Client: The target is a head-tail adaptor protein from Robiginitomaculaceae: MIGRMRARVGLYSPETIADDLGGTITSWTFRHAIWAAIKPKAISETRENGRLSVTQTYLVVIRYTSRFPERARLVWNGRILRVVAASDPDTRGERLHLICEEESQ

The starting antibody Fv, with heavy (HC) and light (LC) chains each numbered sequentially, is: VH: QVQLVQSGAEVKKPGSSVKVSCKASGGSFDEDFLIWVRQAPGQGLEWMGRIFVLFGATNYAQKFQGRVTITADKSTTTAYMELSSLRSEDTAVYYCAREVERYDEYVIEDWGQGTLVTVSS VL: DIQMTQSPSTLSASVGDRVTITCRASQSIYFDLAWYQQKPGKAPKLLIYKASTLASGVPSRFSGSGSGTEFTLTISSLQPDDFATYYCQQFDWSRLTFGQGTKLEIK

This is the structural model for those sequences.
């Protein structure tokens, strides 16, 4: 499986930074460039407030880490993938399976 | 097998900037992280930041945020670290190094020879 | 940022001694800790990564242990070549932090 992780993706997570006015702002901070296996999954459609949206879902498999960010975004080939869920389906501590949805625009 | 060769020593005045180069050979430049670490005389190691060359993505230590800029030029396989608003406390040896993956961890290997930057009036 | 605190700052020892250097993280870093050796005028060399794994070519008298927030580097029988400064280093995905160093001096 490791030899099949052929995509290089950018890992981002939120970071809160103090602003000039004593408050804070949140930005997406680059964390790492990681090797991944990426498989497109079904396209899904959702309706919000009477509007139709279309979402492409991906399965992204990376090497296991216990330190994966709680909120994460992946950048791959110019696509922005929001990490919806992370699991170790075999509980072997070898792979982390990420369910991702492509963000529109 | 990766070799990192840095530019020569520099003497700078307070308030100026310095740009240190780090030329890589013997490896895949755009698939590596390159980091910058400095060490003031008699002091410990201080990580300044890094760049993932393929994406051009950078991370900086909070201490240097706003003063340091790390860039890379893929065509010449050379990385650069520029530090602005120099002070005497910035006198140090500046190292570039390669960050490599080993067993699901990233460690620092393949160090450049270091570049002494002296800041004095 | 995760802060790394080493102790002691300076350690005097004789050839043949067993020495232990400690490193404490301000929060759990699991096993994501490396140890480096640096001699004057030289770049650091990797000794140990993932808390306990010896790097290639490192003598077996070096060992590492610990997890979470407390880590140790041990030299079981100190040799003349081991007098140097030792640094721990953590990796938190985007930023690296070194401990302040431990200078190991000949007594």
């Amino acid at each position: 499986m490791i030899g099949r992780m052929r995509a290089r993706v950018g890992l981002y997570s939120p970071e809160t930074i103090a602003d000039d006015l004593g408050g804070t702002i949140t930005s997406w901070t680059f964390r790492h460039a990681i090797w991944a296996a990426i498989k497109p999954k079904a396209i899904s459609e959702t309706r919000e407030n009477g509007r139709l949206s279309v979402t492409q879902t991906y399965l992204v498999v990376i090497r296991y880490t216990s330190r994966f960010p709680e909120r994460a975004r992946l950048v791959w080939n110019g696509r922005i993938l929001r990490v919806v869920a992370a699991s170790d389906p075999d509980t072997r501590g070898e792979r982390l399976h990420l369910i991702c949805e492509e963000e529109s625009q | 097998q990766v070799q990192l060769v840095q530019s020569g020593a520099e003497v700078k005045k307070p308030g100026s900037s310095v740009k240190v180069s780090c030329k890589a050979s013997g490896g895949s430049f755009d698939e590596d992280f390159l980091i910058w670490v400095r060490q003031a005389p008699g002091q410990g190691l201080e990580w300044m930041g890094r760049i993932f060359v393929l994406f051009g993505a950078t991370n900086y230590a909070q201490k240097f945020q706003g003063r340091v800029t790390i860039t890379a030029d893929k065509s010449t396989t050379t990385a650069y670290m520029e530090l602005s608003s120099l002070r005497s406390e910035d006198t140090a040896v500046y190292y570039c190094a390669r960050e490599v993956e080993r067993y699901d961890e990233y460690v620092i290997e393949d160090w450049g020879q270091g570049t002494l930057v002296t800041v004095s009036s | 940022d995760i802060q790394m605190t080493q102790s002691p700052s300076t350690l005097s020892a004789s050839v043949g001694d067993r020495v232990t250097i400690t490193c404490r993280a301000s929060q759990s870093i699991y096993f994501d800790l490396a140890w480096y050796q640096q001699k004057p005028g030289k770049a650091p060399k990797l000794l140990i990564y993932k808390a306990s794994t010896l790097a290639s070519g490192v003598p077996s008298r070096f060992s590492g242990s610990g997890s979470g927030t407390e880590f140790t580097l041990t030299i079981s029988s100190l040799q003349p070549d081991d007098f140097a400064t030792y640094y721990c280093q953590q990796f938190d995905w985007s930023r690296l932090t070194f401990g302040q160093g431990t200078k190991l001096e000949i007594k």

All structures and binding effects here are predictions, so experiments might show something different.

What does methionine in place of HC Leu34 do?

Consultant: It scores level with the starting design. Neither side chain keeps a steady contact with the target, and leucine stays.

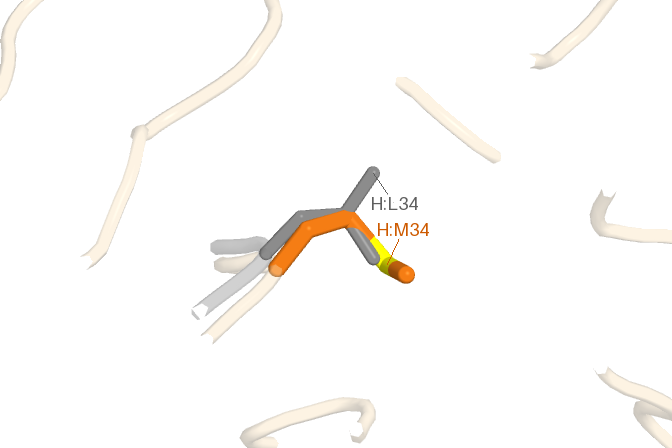
Methionine in place of HC Leu34, with no target residue near enough to draw; close-ups show old side chains in gray, new ones in orange and target residues in blue. Only one of the repeated predictions is pictured each time, with dashes for its possible hydrogen bonds; the discussion ignores those that don't recur across predictions.

Client: What about glutamine in place of LC Ile29 and asparagine in place of LC Ser94?

Consultant: The calculation strongly disfavors the pair. Ile29 only grazes target Arg67, while Ser94 rests against target Arg31 and hydrogen-bonds to it. The candidate cannot be placed reliably, and either replacement could be responsible.

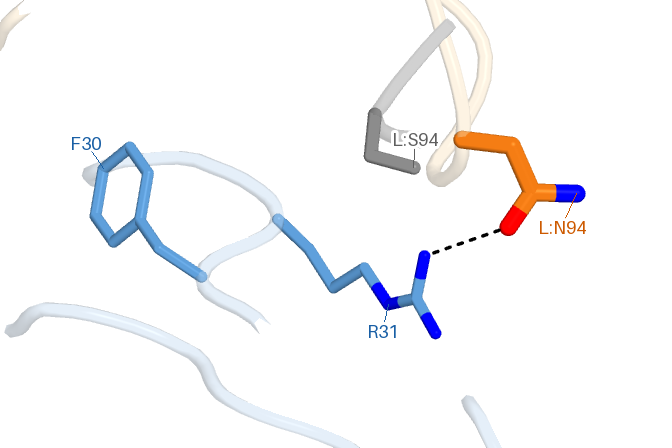
Asparagine in place of LC Ser94, beside target Phe30 and Arg31.

Client: And asparagine in place of HC Thr58, with arginine in place of LC Tyr30?

Consultant: Predicted affinity is about the same. HC position 58 skims target Phe30 either way. LC Tyr30 lies against target Ser66, whereas arginine only brushes that loop, suggesting this packing matters little. Neither replacement is kept.

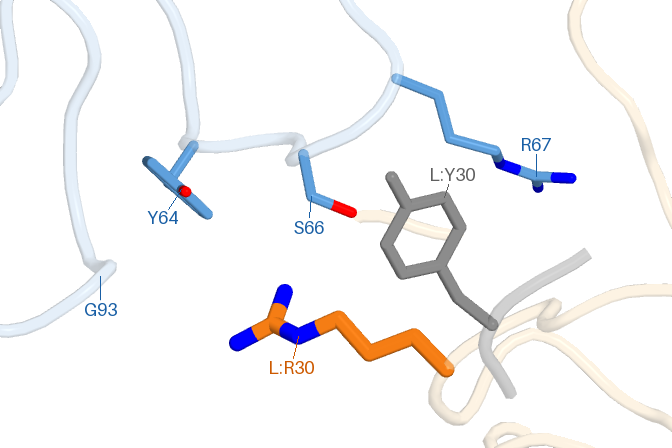
Arginine in place of LC Tyr30, near target Tyr64, Ser66 and Arg67.

Client: Suppose we put aspartate in place of HC Glu31, tryptophan in place of HC Phe33, threonine in place of HC Asn59 and phenylalanine in place of LC Trp93?

Consultant: That scores below the start, with no dependable binding geometry. Originally, LC Trp93 spans target Leu11, His32, Ile34, Thr65 and Arg67, while HC Phe33 and Asn59 engage the target strand carrying Phe30. Disturbing these contacts may be costly, but the effects cannot be separated.

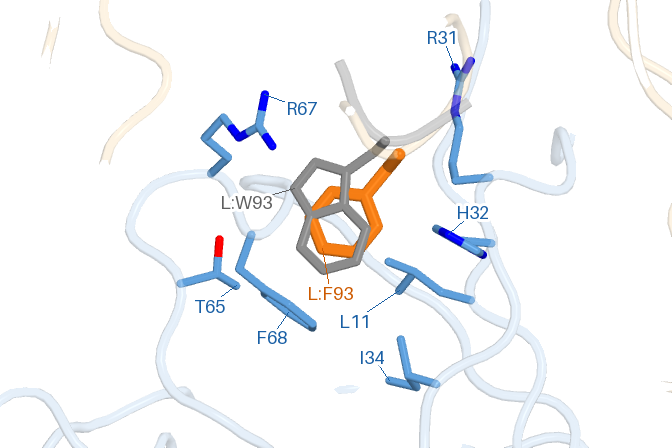
Phenylalanine in place of LC Trp93, among target Leu11, His32, Ile34 and Arg67.

Client: How about aspartate in place of HC Glu105 and proline in place of HC Val107?

Consultant: This pair outperforms the start in silico and becomes the working design. Neither CDR-H3 position holds a steady target contact before or after, so contacts do not explain the gain. Proline can stiffen a loop, but that is only a possibility here.

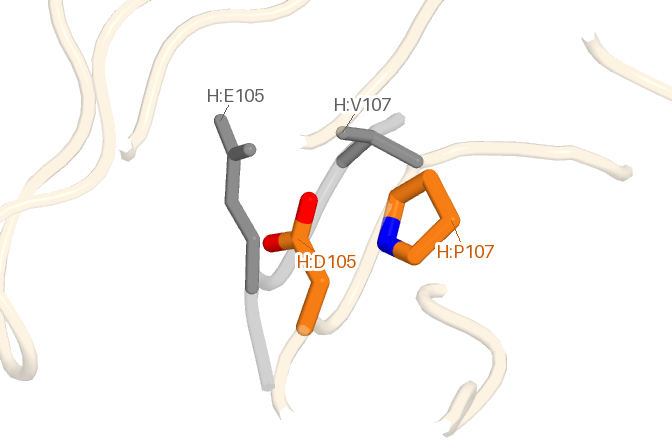
Aspartate in place of HC Glu105 and proline in place of HC Val107, with no target residue close enough to show.

Client: What happens with isoleucine in place of HC Phe55?

Consultant: Predicted affinity is lower. In CDR-H2, phenylalanine covers target Arg8, Val9, Gly10 and Ala33; isoleucine meets target Tyr12 instead. A flat ring probably suits the strand surface over glycine, and new contacts elsewhere do not make up the difference.

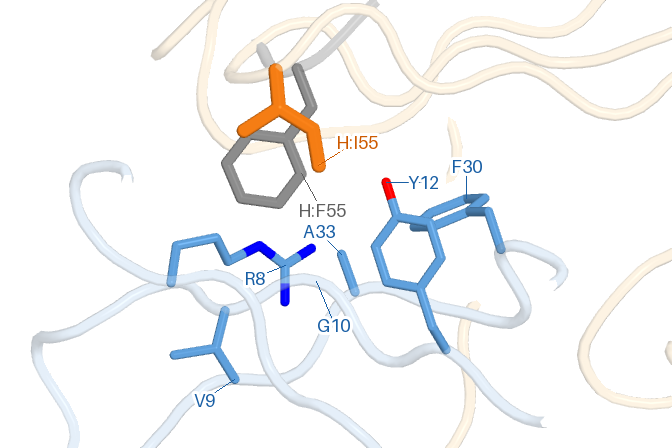
Isoleucine in place of HC Phe55, near target Arg8, Gly10 and Tyr12.

Client: And tyrosine in place of HC Phe33?

Consultant: The calculation favors it, and it joins the working design. This CDR-H1 ring still sits against target Phe30 and His32, and now hydrogen-bonds to the backbone of target Ala33. The added hydroxyl plausibly explains the gain, though other contacts also change, including a new salt bridge from HC Glu31 to target Arg8.

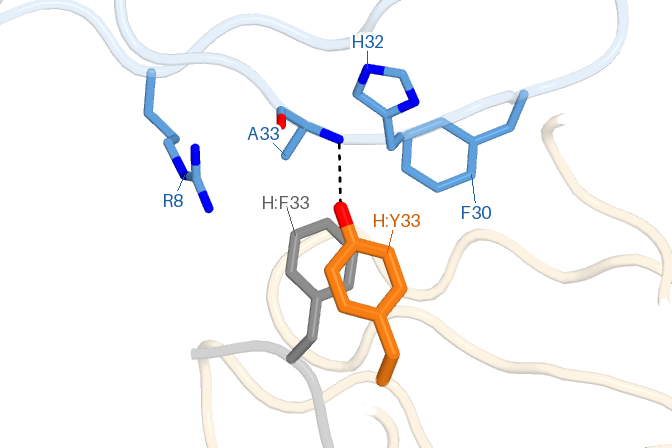
Tyrosine in place of HC Phe33, beside target Phe30, His32 and Ala33.

Client: Within HC, what about histidine in place of Tyr33, tyrosine in place of Phe52, aspartate in place of Phe55 and glycine in place of Asn59?

Consultant: It roughly ties with the working design, which stays. The packing of HC Phe55 disappears, as does the bond from HC Asn59 to the target backbone. However, HC His33 keeps the bond to target Ala33 and adds one to target His32, while HC Tyr52 bonds to target Arg8. Gains may offset losses.

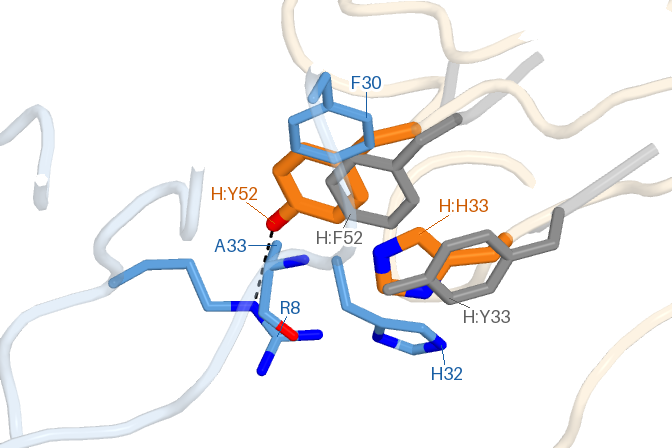
Histidine in place of HC Tyr33 and tyrosine in place of HC Phe52, with target Arg8, Phe30, His32 and Ala33.

Client: What does arginine in place of HC Glu101 do?

Consultant: It underperforms in silico. Glutamate forms a salt bridge with target Arg63, whereas arginine brings positive charge close to target Arg8 and Arg63. Trading attraction for repulsion is the likely cost.

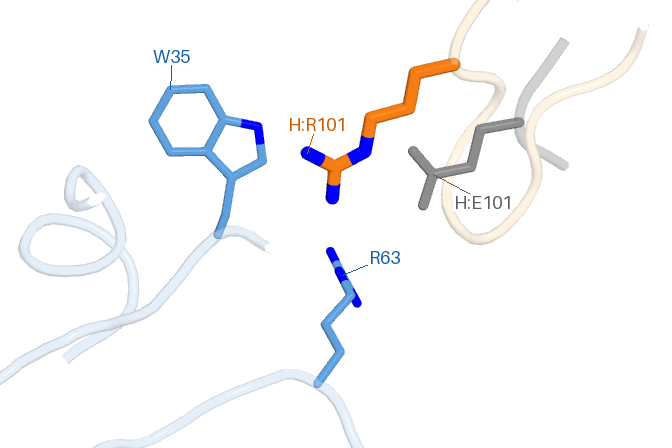
Arginine in place of HC Glu101, near target Trp35 and Arg63.

Client: How about alanine in place of HC Phe55 with glutamate in place of LC Asp32?

Consultant: The candidate scores far below the working design and has no trustworthy pose. Alanine removes the ring covering target Gly10, and glutamate lengthens the side chain that paired with target Arg67. Either could hurt, since salt bridges depend on reach as well as charge.

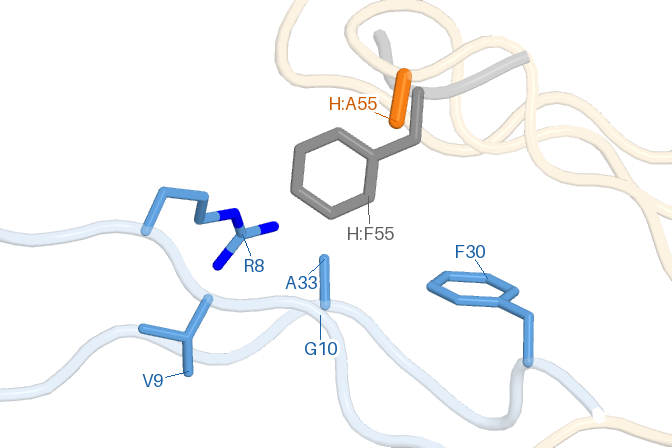
Alanine in place of HC Phe55, with target Arg8, Val9 and Gly10.

Client: And tryptophan in place of each of HC Arg50, HC Asn59 and LC Ser94, plus threonine in place of HC Phe55?

Consultant: Predicted affinity is much lower, and the placement is uncertain. The first three originally hydrogen-bond to target Phe30 or Arg31. Three bulky rings may crowd that strand, while threonine offers less packing surface than phenylalanine.

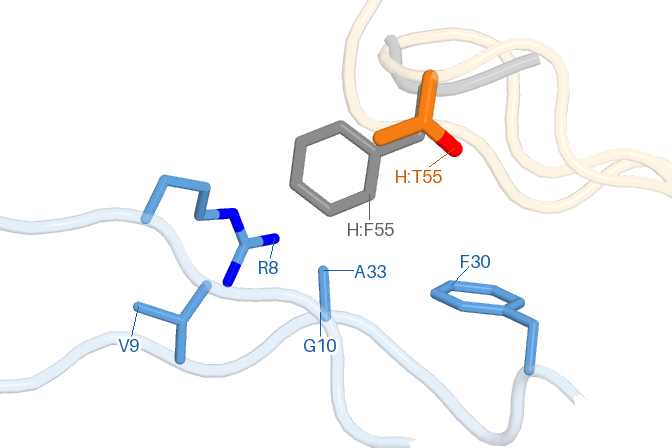
Threonine in place of HC Phe55, overlaid on the earlier design's pose, near target Arg8, Gly10 and Phe30.

Client: What about isoleucine in place of HC Tyr33?

Consultant: It is disfavored by the calculation. Isoleucine touches target His32 and Ala33 but loses target Phe30 and the backbone hydrogen bond. The binder shifts, and HC Phe55 slips off target Arg8 and Val9.

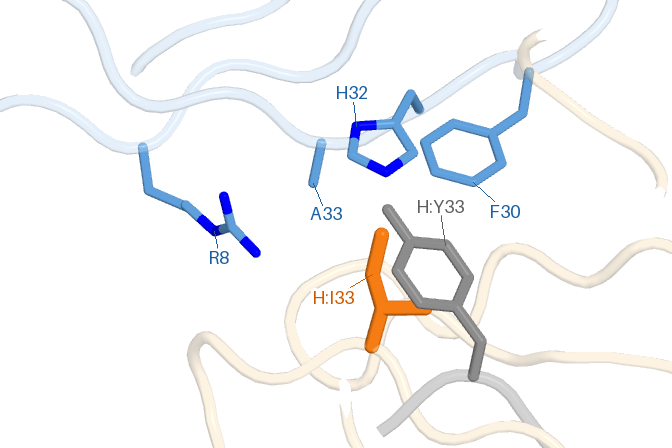
Isoleucine in place of HC Tyr33, beside target Phe30, His32 and Ala33.

Client: And tryptophan in place of both HC Glu31 and HC Tyr103?

Consultant: That underperforms by a wide margin in silico. In the working design, Glu31 pairs with target Arg8, and Tyr103 hydrogen-bonds to target Arg63 and Tyr64. Lost charge or added bulk could matter, but no reliable pose emerges to distinguish them.

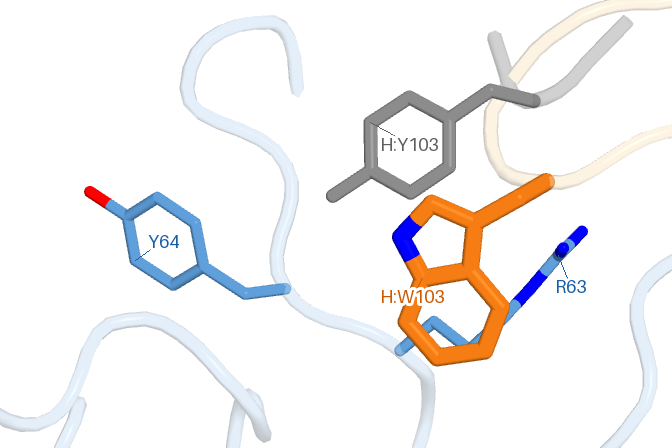
Tryptophan in place of HC Tyr103, near target Arg63 and Tyr64.

Client: How does valine in place of HC Tyr33 fare?

Consultant: It scores below the working design. Valine reaches only target Ala33, and the binder shifts again. Together with isoleucine, this suggests that branched aliphatic side chains cannot stand in for a hydrogen-bonding ring here.

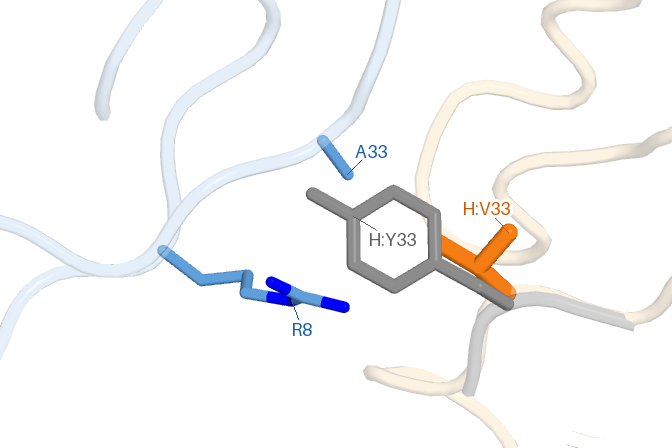
Valine in place of HC Tyr33, with the old binder overlaid on the new pose, near target Arg8 and Ala33.

Client: What about glutamine in place of HC Arg50, leucine in place of HC Phe55, methionine in place of HC Tyr106 and tyrosine in place of LC Asp32?

Consultant: The set is heavily disfavored by the calculation. It removes the arginine bonded to the backbone of target Arg31, the rings on target Gly10 and His32, and the charge paired with target Arg67. The new contacts are uncertain, and no single replacement can be blamed.

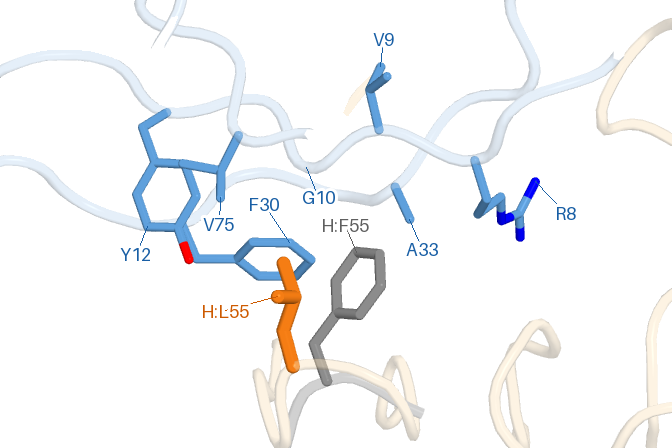
Leucine in place of HC Phe55, near target Arg8, Gly10, Tyr12 and Phe30.

Client: And tryptophan in place of HC Phe55?

Consultant: Predicted affinity is lower. Tryptophan covers the same target residues, so its own contacts do not explain the drop. HC Glu31 loses its salt bridge to target Arg8, hinting that the larger ring disturbs its surroundings.

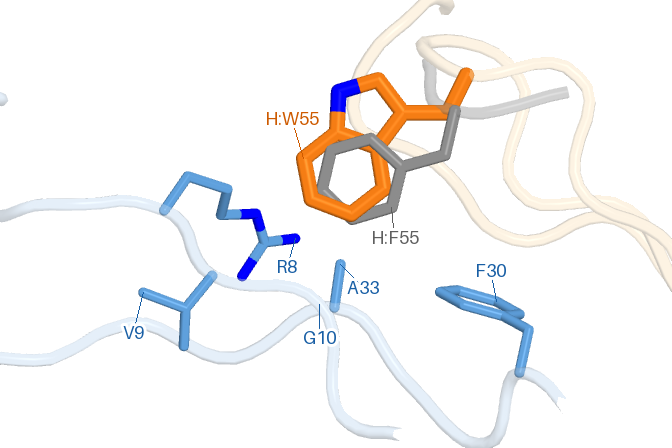
Tryptophan in place of HC Phe55, with target Arg8, Val9, Gly10 and Ala33.

Client: What happens with aspartate in place of HC Glu31, tyrosine in place of HC Asp104, aspartate in place of LC Phe91 and alanine in place of LC Ser94?

Consultant: This scores above the working design, and all four are kept. Where HC Asp104 only grazed target Thr65, tyrosine lies against target Ile34, Arg63 and Thr65 and bonds to the backbone of that arginine. HC Asp31 preserves the salt bridge to target Arg8, which HC Glu101 now joins. LC Asp91 gains a faint contact with target Arg67, and LC Ala94 stays against target Arg31 without serine's hydrogen bond. The tyrosine is a plausible contributor, but its effect is not isolated.

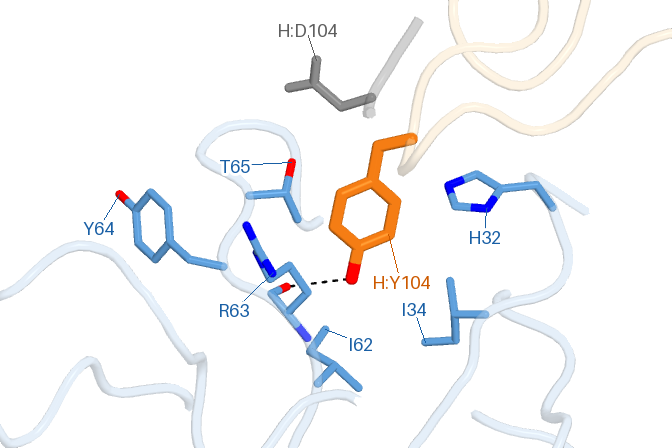
Tyrosine in place of HC Asp104, among target Ile34, Arg63 and Thr65.

Client: Which design comes out best overall?

Consultant: That candidate, which scores far above the start, with moderate confidence in its predicted interface: VH: QVQLVQSGAEVKKPGSSVKVSCKASGGSFDDDYLIWVRQAPGQGLEWMGRIFVLFGATNYAQKFQGRVTITADKSTTTAYMELSSLRSEDTAVYYCAREVERYYDYPIEDWGQGTLVTVSS VL: DIQMTQSPSTLSASVGDRVTITCRASQSIYFDLAWYQQKPGKAPKLLIYKASTLASGVPSRFSGSGSGTEFTLTISSLQPDDFATYYCQQDDWARLTFGQGTKLEIK

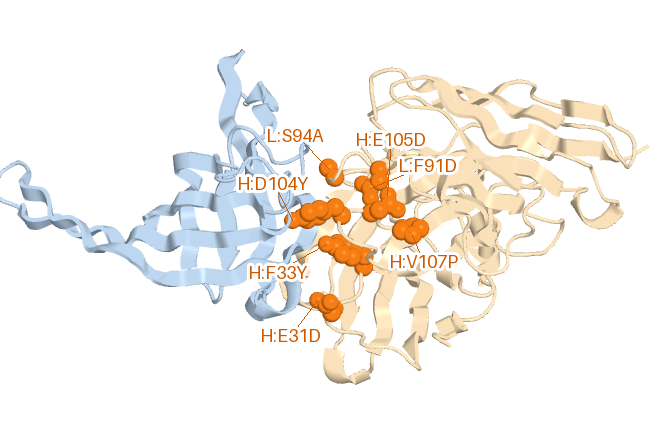
The final complex, with the target pale blue, the binder pale orange and side chains that differ from the start as orange spheres.

Client: So what does this target want from a binder?

Consultant: The predictions favor aromatic rings across its strands: a hydrogen-bonding ring such as tyrosine at HC 33, phenylalanine at HC 55 over target Gly10, and support from HC Phe52, HC Tyr106 and LC Trp93. HC Arg50 and Asn59 bond to the target backbone, while HC Tyr103 and Tyr104 cover target Arg63. They also favor complementary charges, with HC Asp31 and Glu101 facing target Arg8, LC Asp32 facing target Arg67, and LC Arg95 facing target Glu15.

Single replacements give the clearest warnings: avoid isoleucine or valine at HC 33, isoleucine or tryptophan at HC 55, and positive charge at HC 101. Replacing several established contact residues together is usually disfavored too, though the predictions tolerate it in candidates where new contacts form.